The target was the GYD domain-containing protein from the Terrabacteria group, possibly one domain of a longer chain.

Target sequence: MLFVTMLTIDPARNEETFEAIRQLQPPSGISVVAKYGLFGGRDAVVVYEATDAAGAMAFLTGTLCKLTGVVDTETFAAIALQ

Starting antibody Fv, heavy and light chains: VH: QVQLQESGPGLVKPSETLSLTCTVSGGPFGLPKRLYGWIRQPPGKGLEWIGSISPSGSTNYNPSLKSRVTISVDTSKNQFSLKMNSMTAADTAVYYCARGVIYEDELIPGRRLVFFRYWGQGTLVTVSS VL: QSALTQPPSVSGAPGQRVAISCTGSSANIGAGNYVHWYQQLPRTAPKLLIYGNSRRASGVPDRFSGSQSGTSASLVITGLQPEDEADYFCQSYDNSLDAVVFGTGTKVTVL

The predicted pose of the binder on its target:
Amino acid sequence: MLFVTMLTIDPARNEETFEAIRQLQPPSGISVVAKYGLFGGRDAVVVYEATDAAGAMAFLTGTLCKLTGVVDTETFAAIALQ
Amino acid sequence: QVQLQESGPGLVKPSETLSLTCTVSGGPFGLPKRLYGWIRQPPGKGLEWIGSISPSGSTNYNPSLKSRVTISVDTSKNQFSLKMNSMTAADTAVYYCARGVIYEDELIPGRRLVFFRYWGQGTLVTVSS
Amino acid sequence: QSALTQPPSVSGAPGQRVAISCTGSSANIGAGNYVHWYQQLPRTAPKLLIYGNSRRASGVPDRFSGSQSGTSASLVITGLQPEDEADYFCQSYDNSLDAVVFGTGTKVTVL
């Protein structure tokens, strides 16, 4: 299943948080498809695949929400447009 | 998309208890750093923060209202609630529920990031005899 | 309750620049707590405009900018538009009260 998580980052920790996202080591059952820094609205996005919604939630709560400098998240289930 | 909806009575008699519920939809309720708040606005006046609750049940209240306010959360229903005792005409206001962020940086003590990104439409509560 | 101080009103013609001050204390803005700004159109809920002193929320045009210095903050609107006519509130956290504090509010009128 494909997911998109938008991240809000503490302005004082922008570079530190971007480095943590670059170094991200996804747990078993998660495959990171893409990572981007954004200008305006939100600060970063992580696109990933998870085996199921429970695995995606565990990645969100156990990894993404705990990154130093990440202060808010918004997650969407997604489909690939081919 | 995230939506908040206030529900409860629009009319409360003096000395009685106001009870409002906010239902939150469009995403996970219980994420880290999430904050749920109640804010009111008397007609034609400014915004007054009443209090906030985390998904874990940790509360924080406006010191001027603390003695008569209780905020609670029910994560199984994606709801949080306000009870305010001893209502008077001065409590007539639009009551908003909101979802936001609480972030306290361990490396920069005394710096707090607390704001509300999503707001309900508000519900007018009139206190009248 | 204790509040952050804002001018009651400001006005400008379309295309002009207006600035809204938000004055706090050493217990809130001066303690390093961030300032956020909300726009409230008539008979609507507040909408997040600026967070973290200067970060624009989603969909907010770049003619809105925020800044902070010392115990004060400022919201600047350049290229003022008729739809910018609204009430604007700053907000921070007060460490001595252990509380969220809002500004007194500023009505922006577009002439």
């Amino acid at each position: 299943m494909l997911f998109v998580t938008m991240l809000t980052i503490d302005p004082a920790r922008n570079e530190e948080t971007f480095e943590a996202i670059r170094q991200l080591q996804p747990p078993s059952g998660i495959s990171v498809v893409a990572k981007y820094g954004l200008f305006g609205g939100r600060d970063a996005v992580v696109v990933y695949e998870a085996t199921d919604a429970a695995g995606a939630m565990a990645f969100l709560t156990g990894t993404l929400c705990k990154l130093t400098g990440v202060v808010d998240t918004e997650t969407f289930a997604a489909i690939a447009l081919q | 998309q995230v939506q908040l909806q206030e529900s409860g009575p629009g009319l409360v008699k003096p000395s009685e208890t106001l009870s409002l519920t906010c239902t939150v939809s469009g995403g996970p309720f219980g994420l880290p750093k999430r904050l749920y708040g109640w804010i009111r606005q008397p007609p034609g006046k400014g915004l007054e923060w009443i209090g906030s609750i985390s998904p874990s049940g940790s509360t924080n209240y406006n010191p001027s209202l603390k003695s008569r306010v209780t905020i609670s959360v029910d994560t199984s229903k994606n709801q949080f609630s306000l009870k305010m005792n001893s209502m008077t005409a001065a409590d007539t206001a639009v009551y908003y529920c909101a979802r936001g962020v609480i972030y306290e940086d361990e490396l920069i003590p005394g710096r707090r990031l607390v704001f509300f990104r999503y707001w309900g439409q508000g519900t007018l509560v009139t206190v009248s005899s | 309750q204790s509040a952050l101080t804002q001018p009651p009103s400001v006005s400008g013609a379309p295309g002009q620049r207006v600035a809204i001050s938000c004055t706090g204390s050493s217990a809130n803005i001066g303690a390093g707590n961030y300032v956020h700004w909300y726009q409230q159109l008539p008979r609507t809920a507040p909408k997040l405009l600026i967070y973290g002193n200067s970060r624009r929320a989603s969909g907010v045009p770049d003619r809105f900018s925020g800044s902070q210095s010392g115990t004060s903050a400022s919201l600047v609107i350049t290229g003022l538009q008729p739809e910018d006519e609204a009430d604007y509130f700053c907000q921070s956290y007060d460490n001595s009260l252990d509380a969220v504090v809002f500004g007194t509010g500023t009505k922006v009128t577009v002439l």

Structures and outcomes alike were computed, not measured: a structure prediction model supplied the estimate of how each sequence change affected the interface. Residues are numbered sequentially along each chain.

The first trial combined heavy V101T with light R55K. Heavy V101, in CDR-H3, packed on target V71 and D72. Light R55, in CDR-L2, formed a salt bridge with target D43, packed on P11 and hydrogen-bonded to N14 and the backbone of I9. Predicted binding was unchanged, and the starting design remained the working design. Heavy T101 now hydrogen-bonded to the backbone of V71, while light K55 kept the salt bridge and the P11 packing but lost the other hydrogen bonds. Retaining the positive charge opposite D43 probably helped to limit the cost.

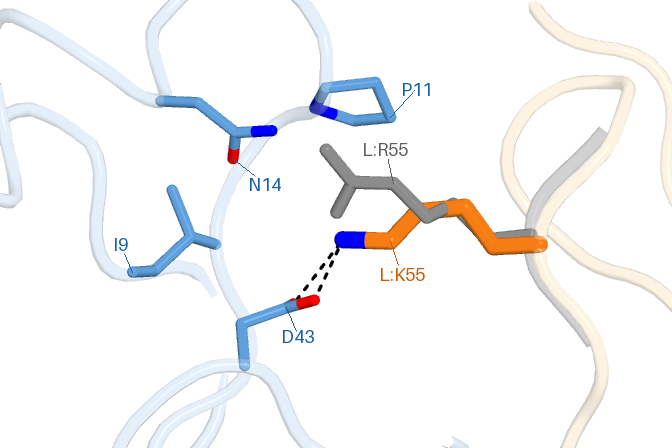
Light R55K, with the old side chain in gray, the new one in orange and target residues I9, P11, N14 and D43 in blue. Here and below, any dashes link polar atoms that lie close in one sampled model; the text follows the consensus of the predictions, so the two can differ.

The second trial joined heavy P28S and heavy L107E. Heavy P28, in CDR-H1, packed on target M57, and heavy L107, in CDR-H3, lay against target R13. The pair brought a predicted gain and became the working design. Serine made only marginal contact with M57, but E107 formed a salt bridge with R13. An acid facing an arginine is a better match than leucine, which may explain the gain, although the two swaps were not separated.

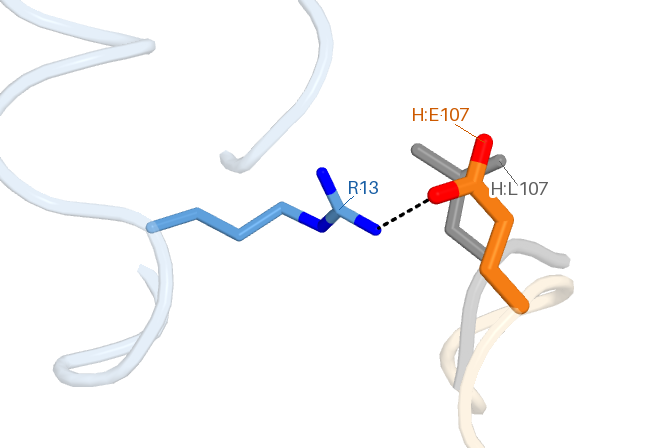
Heavy L107E beside target R13.

The third trial paired heavy K33V with light G52W. Heavy K33, in CDR-H1, hydrogen-bonded to the backbone of target V70 and packed on V71; light G52, in CDR-L2, sat at the edge of P11. The modelled interface deteriorated severely, and the working design stood. Neither new residue could be placed with confidence. Valine cannot supply lysine's hydrogen bond, a plausible contributor, but the bulky tryptophan arrived at the same time and may share the blame.

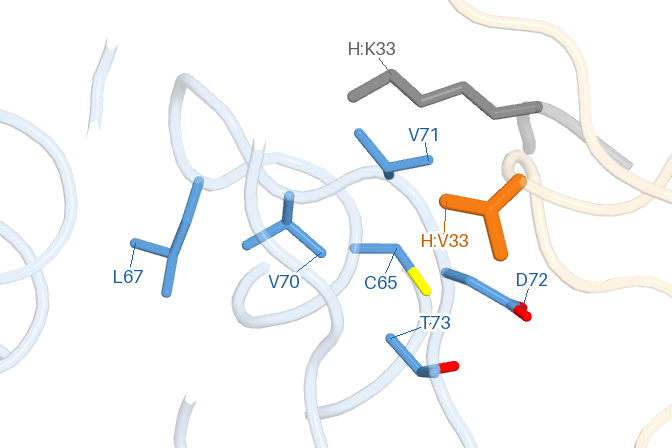
Heavy K33V with target residues C65, L67, V70, V71, D72 and T73.

Next came heavy D105G with heavy R117H, both in CDR-H3. D105 formed a salt bridge with target R13, though it also lay near the like-charged D10. R117 formed a salt bridge with target D72, hydrogen-bonded to T8 and packed on R42. The trial ended in a large predicted loss, and the swaps were dropped. No reliable placement emerged for either replacement. Glycine has no charge to offer R13, and histidine is shorter than arginine and often uncharged, so weakened charge pairing is a reasonable inference for the pair.

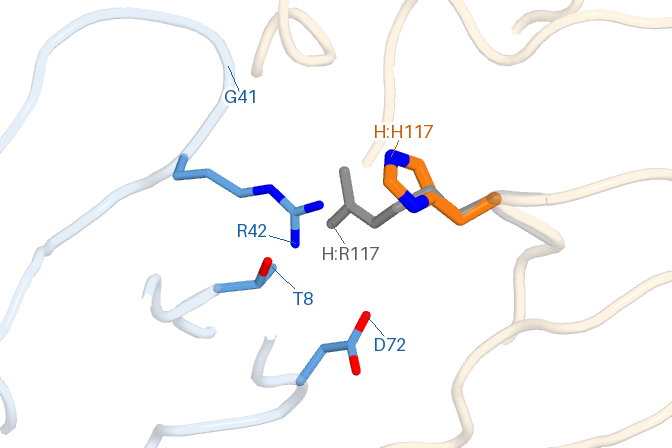
Heavy R117H, the variant laid onto the earlier design's pose, with target residues T8, G41, R42 and D72.

The fifth trial returned to two earlier positions with heavy V101Q and light R55Q. In the working design, V101 packed on target V71 and D72, while light R55 packed on P11 and paired with D43. Predicted binding was again unchanged, so neither swap was adopted. Q101 covered the same two residues, and Q55 still packed on P11 but lost the salt bridge. Elsewhere, heavy L113 gained packing on V71, while heavy K33 lost its packing there and heavy R117 lost its salt bridge with D72. These mixed changes may have offset one another.

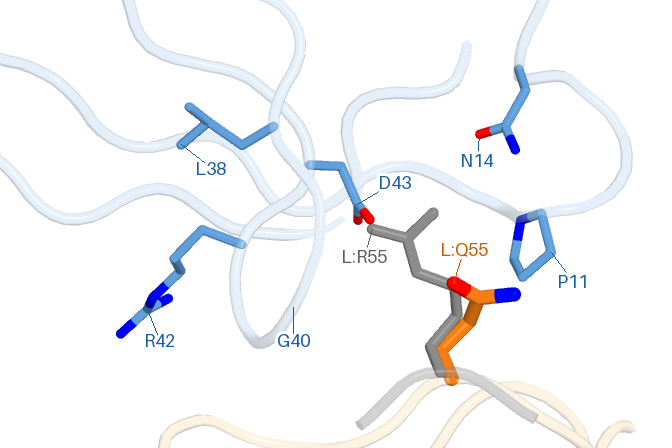
Light R55Q with target residues P11, N14, L38, G40, R42 and D43.

The sixth trial changed only the light chain, with Y51K and A57I. Y51, a framework residue, packed on target T8 and hydrogen-bonded to D43; A57, in CDR-L2, lay at the margin of G41. The result was a large predicted loss, leaving the working design in place. Neither replacement settled into a dependable position. Lysine could in principle have paired with D43, so charge alone does not explain the result, and the contacts do not show which swap was responsible.

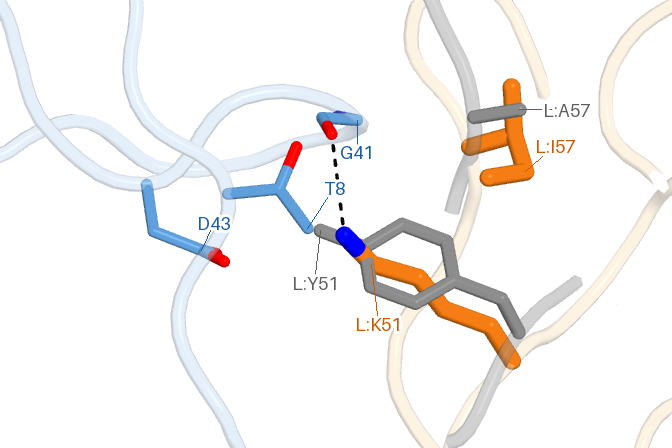
Light Y51K and light A57I with target residues T8, G41 and D43.

In the seventh trial, heavy Y103E was made together with light G52A. Heavy Y103, in CDR-H3, hydrogen-bonded to target D10 and packed on D10 and V71; light G52 again only grazed P11. Predicted binding was sharply reduced, and the working design did not change. Both new residues lacked a trustworthy placement. A glutamate near D10 would be expected to repel it, and it also lacks tyrosine's aromatic ring, though the light-chain swap may have contributed.

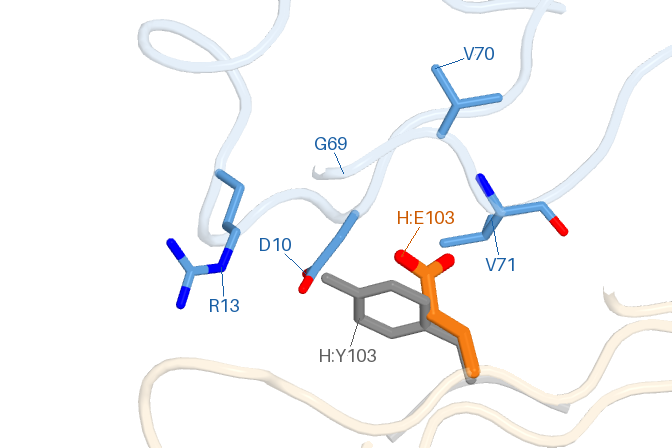
Heavy Y103E, the variant laid onto the earlier design's pose, with target residues D10, R13, G69, V70 and V71.

The eighth trial combined heavy S28L with heavy V101T. S28 hardly met target M57, and V101 packed on target V71 and D72. The modelled interface improved, and both swaps entered the working design. L28 packed on M57, while T101 hydrogen-bonded to the backbone of V71 and kept its packing on D72. Restoring a greasy side chain beside methionine is a likely source of the gain, but threonine changed too, so the credit remains shared.

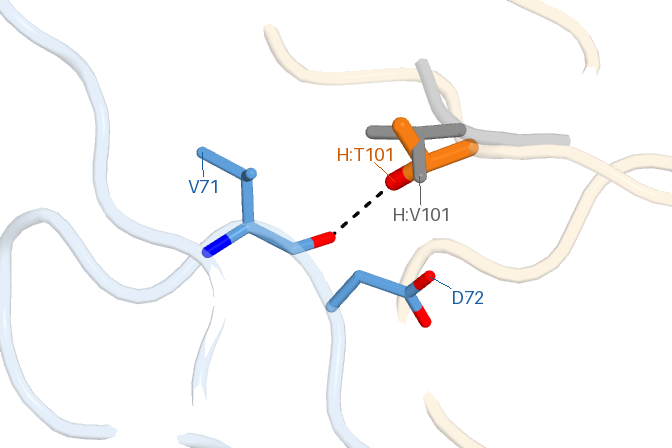
Heavy V101T with target residues V71 and D72.

Heavy L31Y and heavy Y103F followed. L31, in CDR-H1, packed on target L60; Y103 hydrogen-bonded to D10 and packed on D10, G69 and V71. This pair produced a large predicted loss and was not retained. Y31 reached more of the target, touching L60, C65, D72 and T73, but F103 lost the hydrogen bond to D10, and heavy R117 lost its salt bridge with D72. Phenylalanine lacks tyrosine's hydroxyl, so missing polar contacts may have outweighed the added packing.

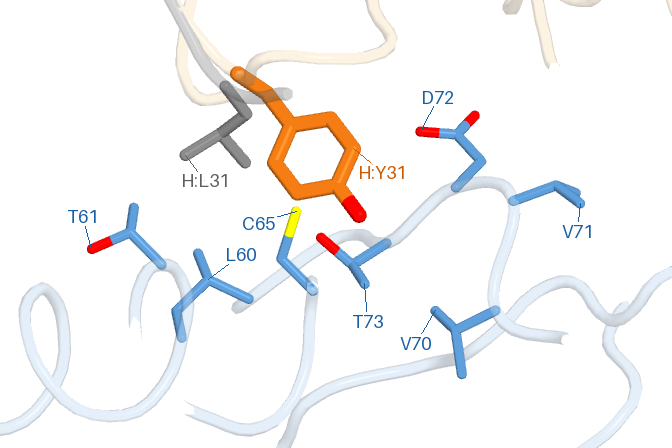
Heavy L31Y with target residues L60, T61, C65, V70, V71, D72 and T73.

The tenth trial placed heavy G27D beside heavy L31V, both in CDR-H1. G27 came only marginally close to target E74, and L31 packed on L60. Predicted binding held level, and the working design was kept. D27 had no lasting target contact, whereas V31 still packed on L60. Heavy P32, R99 and Y103 gained contacts with T61, D72 and V70 respectively, while light Y34 lost its packing on P11 and light R56 a backbone hydrogen bond with G41. Valine is smaller than leucine but equally nonpolar, which fits the preserved L60 contact.

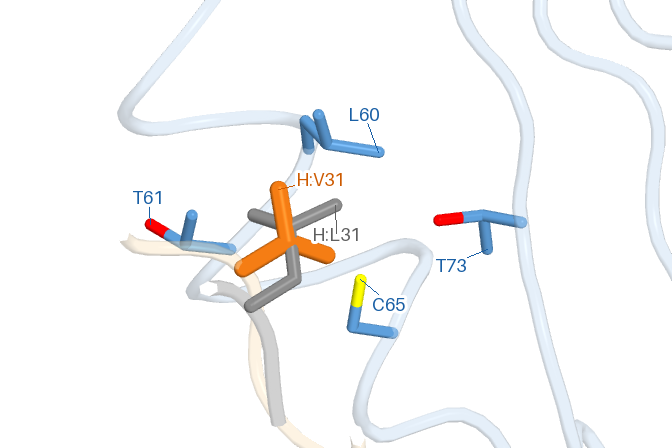
Heavy L31V with target residues L60, T61, C65 and T73.

The next trial tested heavy P32L with heavy L113R. P32, in CDR-H1, packed on target C65, and L113, in CDR-H3, packed on V71. The modelled interface deteriorated markedly, and the swaps were set aside. R113 formed a salt bridge with D10, but L32 made only slight contact with C65 and K66. Heavy K33 also lost its hydrogen bond to the backbone of C65 and its packing on V71. The new charge pair evidently did not make up for the disturbance, whose origin cannot be assigned to either swap.

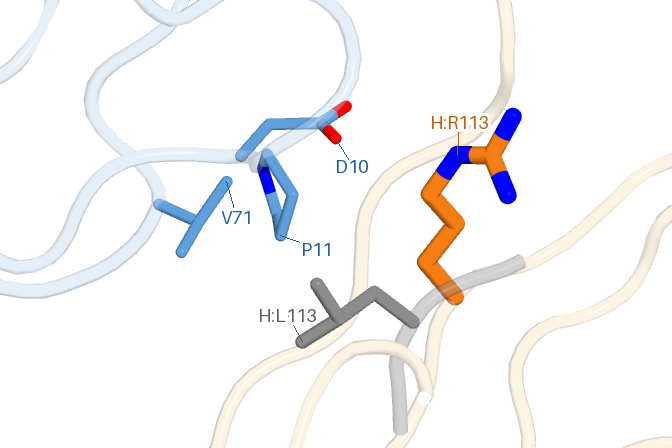
Heavy L113R with target residues D10, P11 and V71.

Heavy Y103L and heavy F115E, both in CDR-H3, were tried next. Y103 hydrogen-bonded to target D10 and packed on D10, G69 and V71, while F115 sat just within reach of T8. Predicted binding fell heavily, and the working design was retained. Neither replacement had a well-defined place. Leucine is nonpolar but cannot replace tyrosine's hydrogen bond, a likely part of the loss; the glutamate at 115 remains a second candidate.

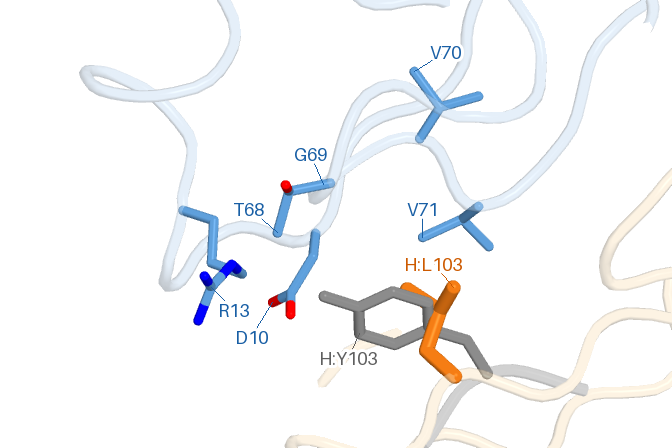
Heavy Y103L with target residues D10, R13, T68, G69, V70 and V71.

The following trial joined heavy L28I with light Y51L. L28 packed on target M57, and light Y51 packed on T8 and hydrogen-bonded to D43. There was a further predicted gain, and the pair was carried into the working design. I28 preserved the M57 contact, but light L51 only skimmed T8 and lost the D43 bond. Heavy Y103 gained packing on V70, and heavy Y118 a hydrogen bond to E74. The direct contacts do not clearly explain why the trade was favorable.

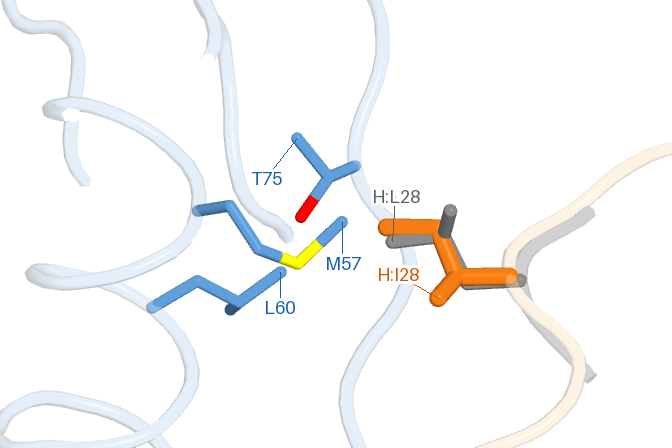
Heavy L28I with target residues M57, L60 and T75.

Heavy L31E was then combined with heavy R117V. L31 packed on target L60 and C65; R117 formed the salt bridge with D72, hydrogen-bonded to T8 and packed on R42. The outcome was a large predicted loss, so the working design was unchanged. E31 gained hydrogen bonds to T73 and T75 but lay near the like-charged E74, and V117 had no stable target contact. Valine cannot pair with D72, so the lost charge at 117 probably mattered, perhaps alongside repulsion at 31.

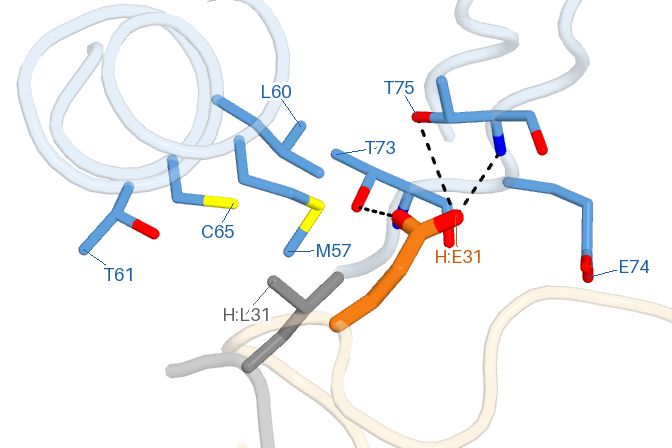
Heavy L31E with target residues M57, L60, T61, C65, T73, E74 and T75.

The fifteenth trial made heavy R34L and heavy R117E. R34, in CDR-H1, formed a salt bridge with target D72 and hydrogen-bonded to the backbone of T73; R117 paired with D72 as well. Predicted binding was drastically reduced, and neither swap was kept. The antibody shifted to a different pose, in which L34 packed on E15 and E117 lay near that same acid. Removing two positive charges that met D72 is the likeliest reason, though their separate effects are unknown.

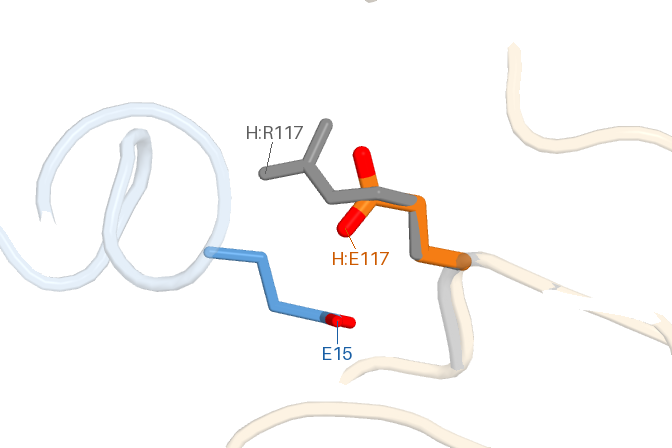
Heavy R117E, the old binder laid onto the new pose, with target residue E15.

The working design after the L28I/Y51L trial was therefore the overall best, with a predicted gain over the start that was large. It carries heavy P28I, V101T and L107E and light Y51L.

Final design, heavy and light chains: VH: QVQLQESGPGLVKPSETLSLTCTVSGGIFGLPKRLYGWIRQPPGKGLEWIGSISPSGSTNYNPSLKSRVTISVDTSKNQFSLKMNSMTAADTAVYYCARGTIYEDEEIPGRRLVFFRYWGQGTLVTVSS VL: QSALTQPPSVSGAPGQRVAISCTGSSANIGAGNYVHWYQQLPRTAPKLLILGNSRRASGVPDRFSGSQSGTSASLVITGLQPEDEADYFCQSYDNSLDAVVFGTGTKVTVL

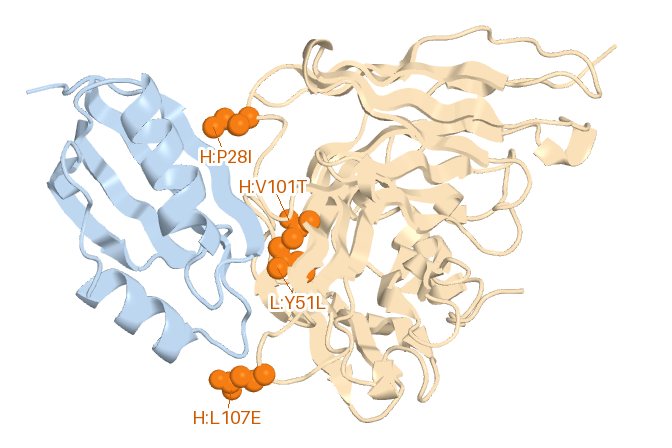
The whole final complex, with the target in pale blue, the binder in pale orange and the side chains that differ from the start as orange spheres.

The predictions favor a binder that matches this target's charges around a nonpolar center. Target D72 calls for positive side chains: heavy R34 and R117 both pair with it, and every trial that replaced R117 ended in a large loss, though always alongside another swap. Target R13 suits acids, supplied by heavy D105 and E107. Heavy Y103 should stay tyrosine, which combines a hydrogen bond to D10 with packing on the strand; glutamate, phenylalanine and leucine all coincided with large losses, again in pairs.

Near M57 and L60, medium-sized nonpolar side chains fit best. Isoleucine serves at heavy 28, and leucine or valine at heavy 31, while tyrosine and glutamate at 31 appeared only in poor combinations. Heavy K33 is best kept for its hydrogen bonds to the backbone of C65 and V70, and heavy P32 and L113 are also safer left alone, with the caveat that none of these was tested singly.

Other positions tolerate more. Heavy 101 accepted threonine and glutamine, and light 55 accepted lysine and glutamine, without a predicted loss. At light 51, leucine was part of a gain and lysine part of a large loss. The main things to avoid are acids placed near D10 or E74 without a basic partner, and the loss of the arginines that face D72.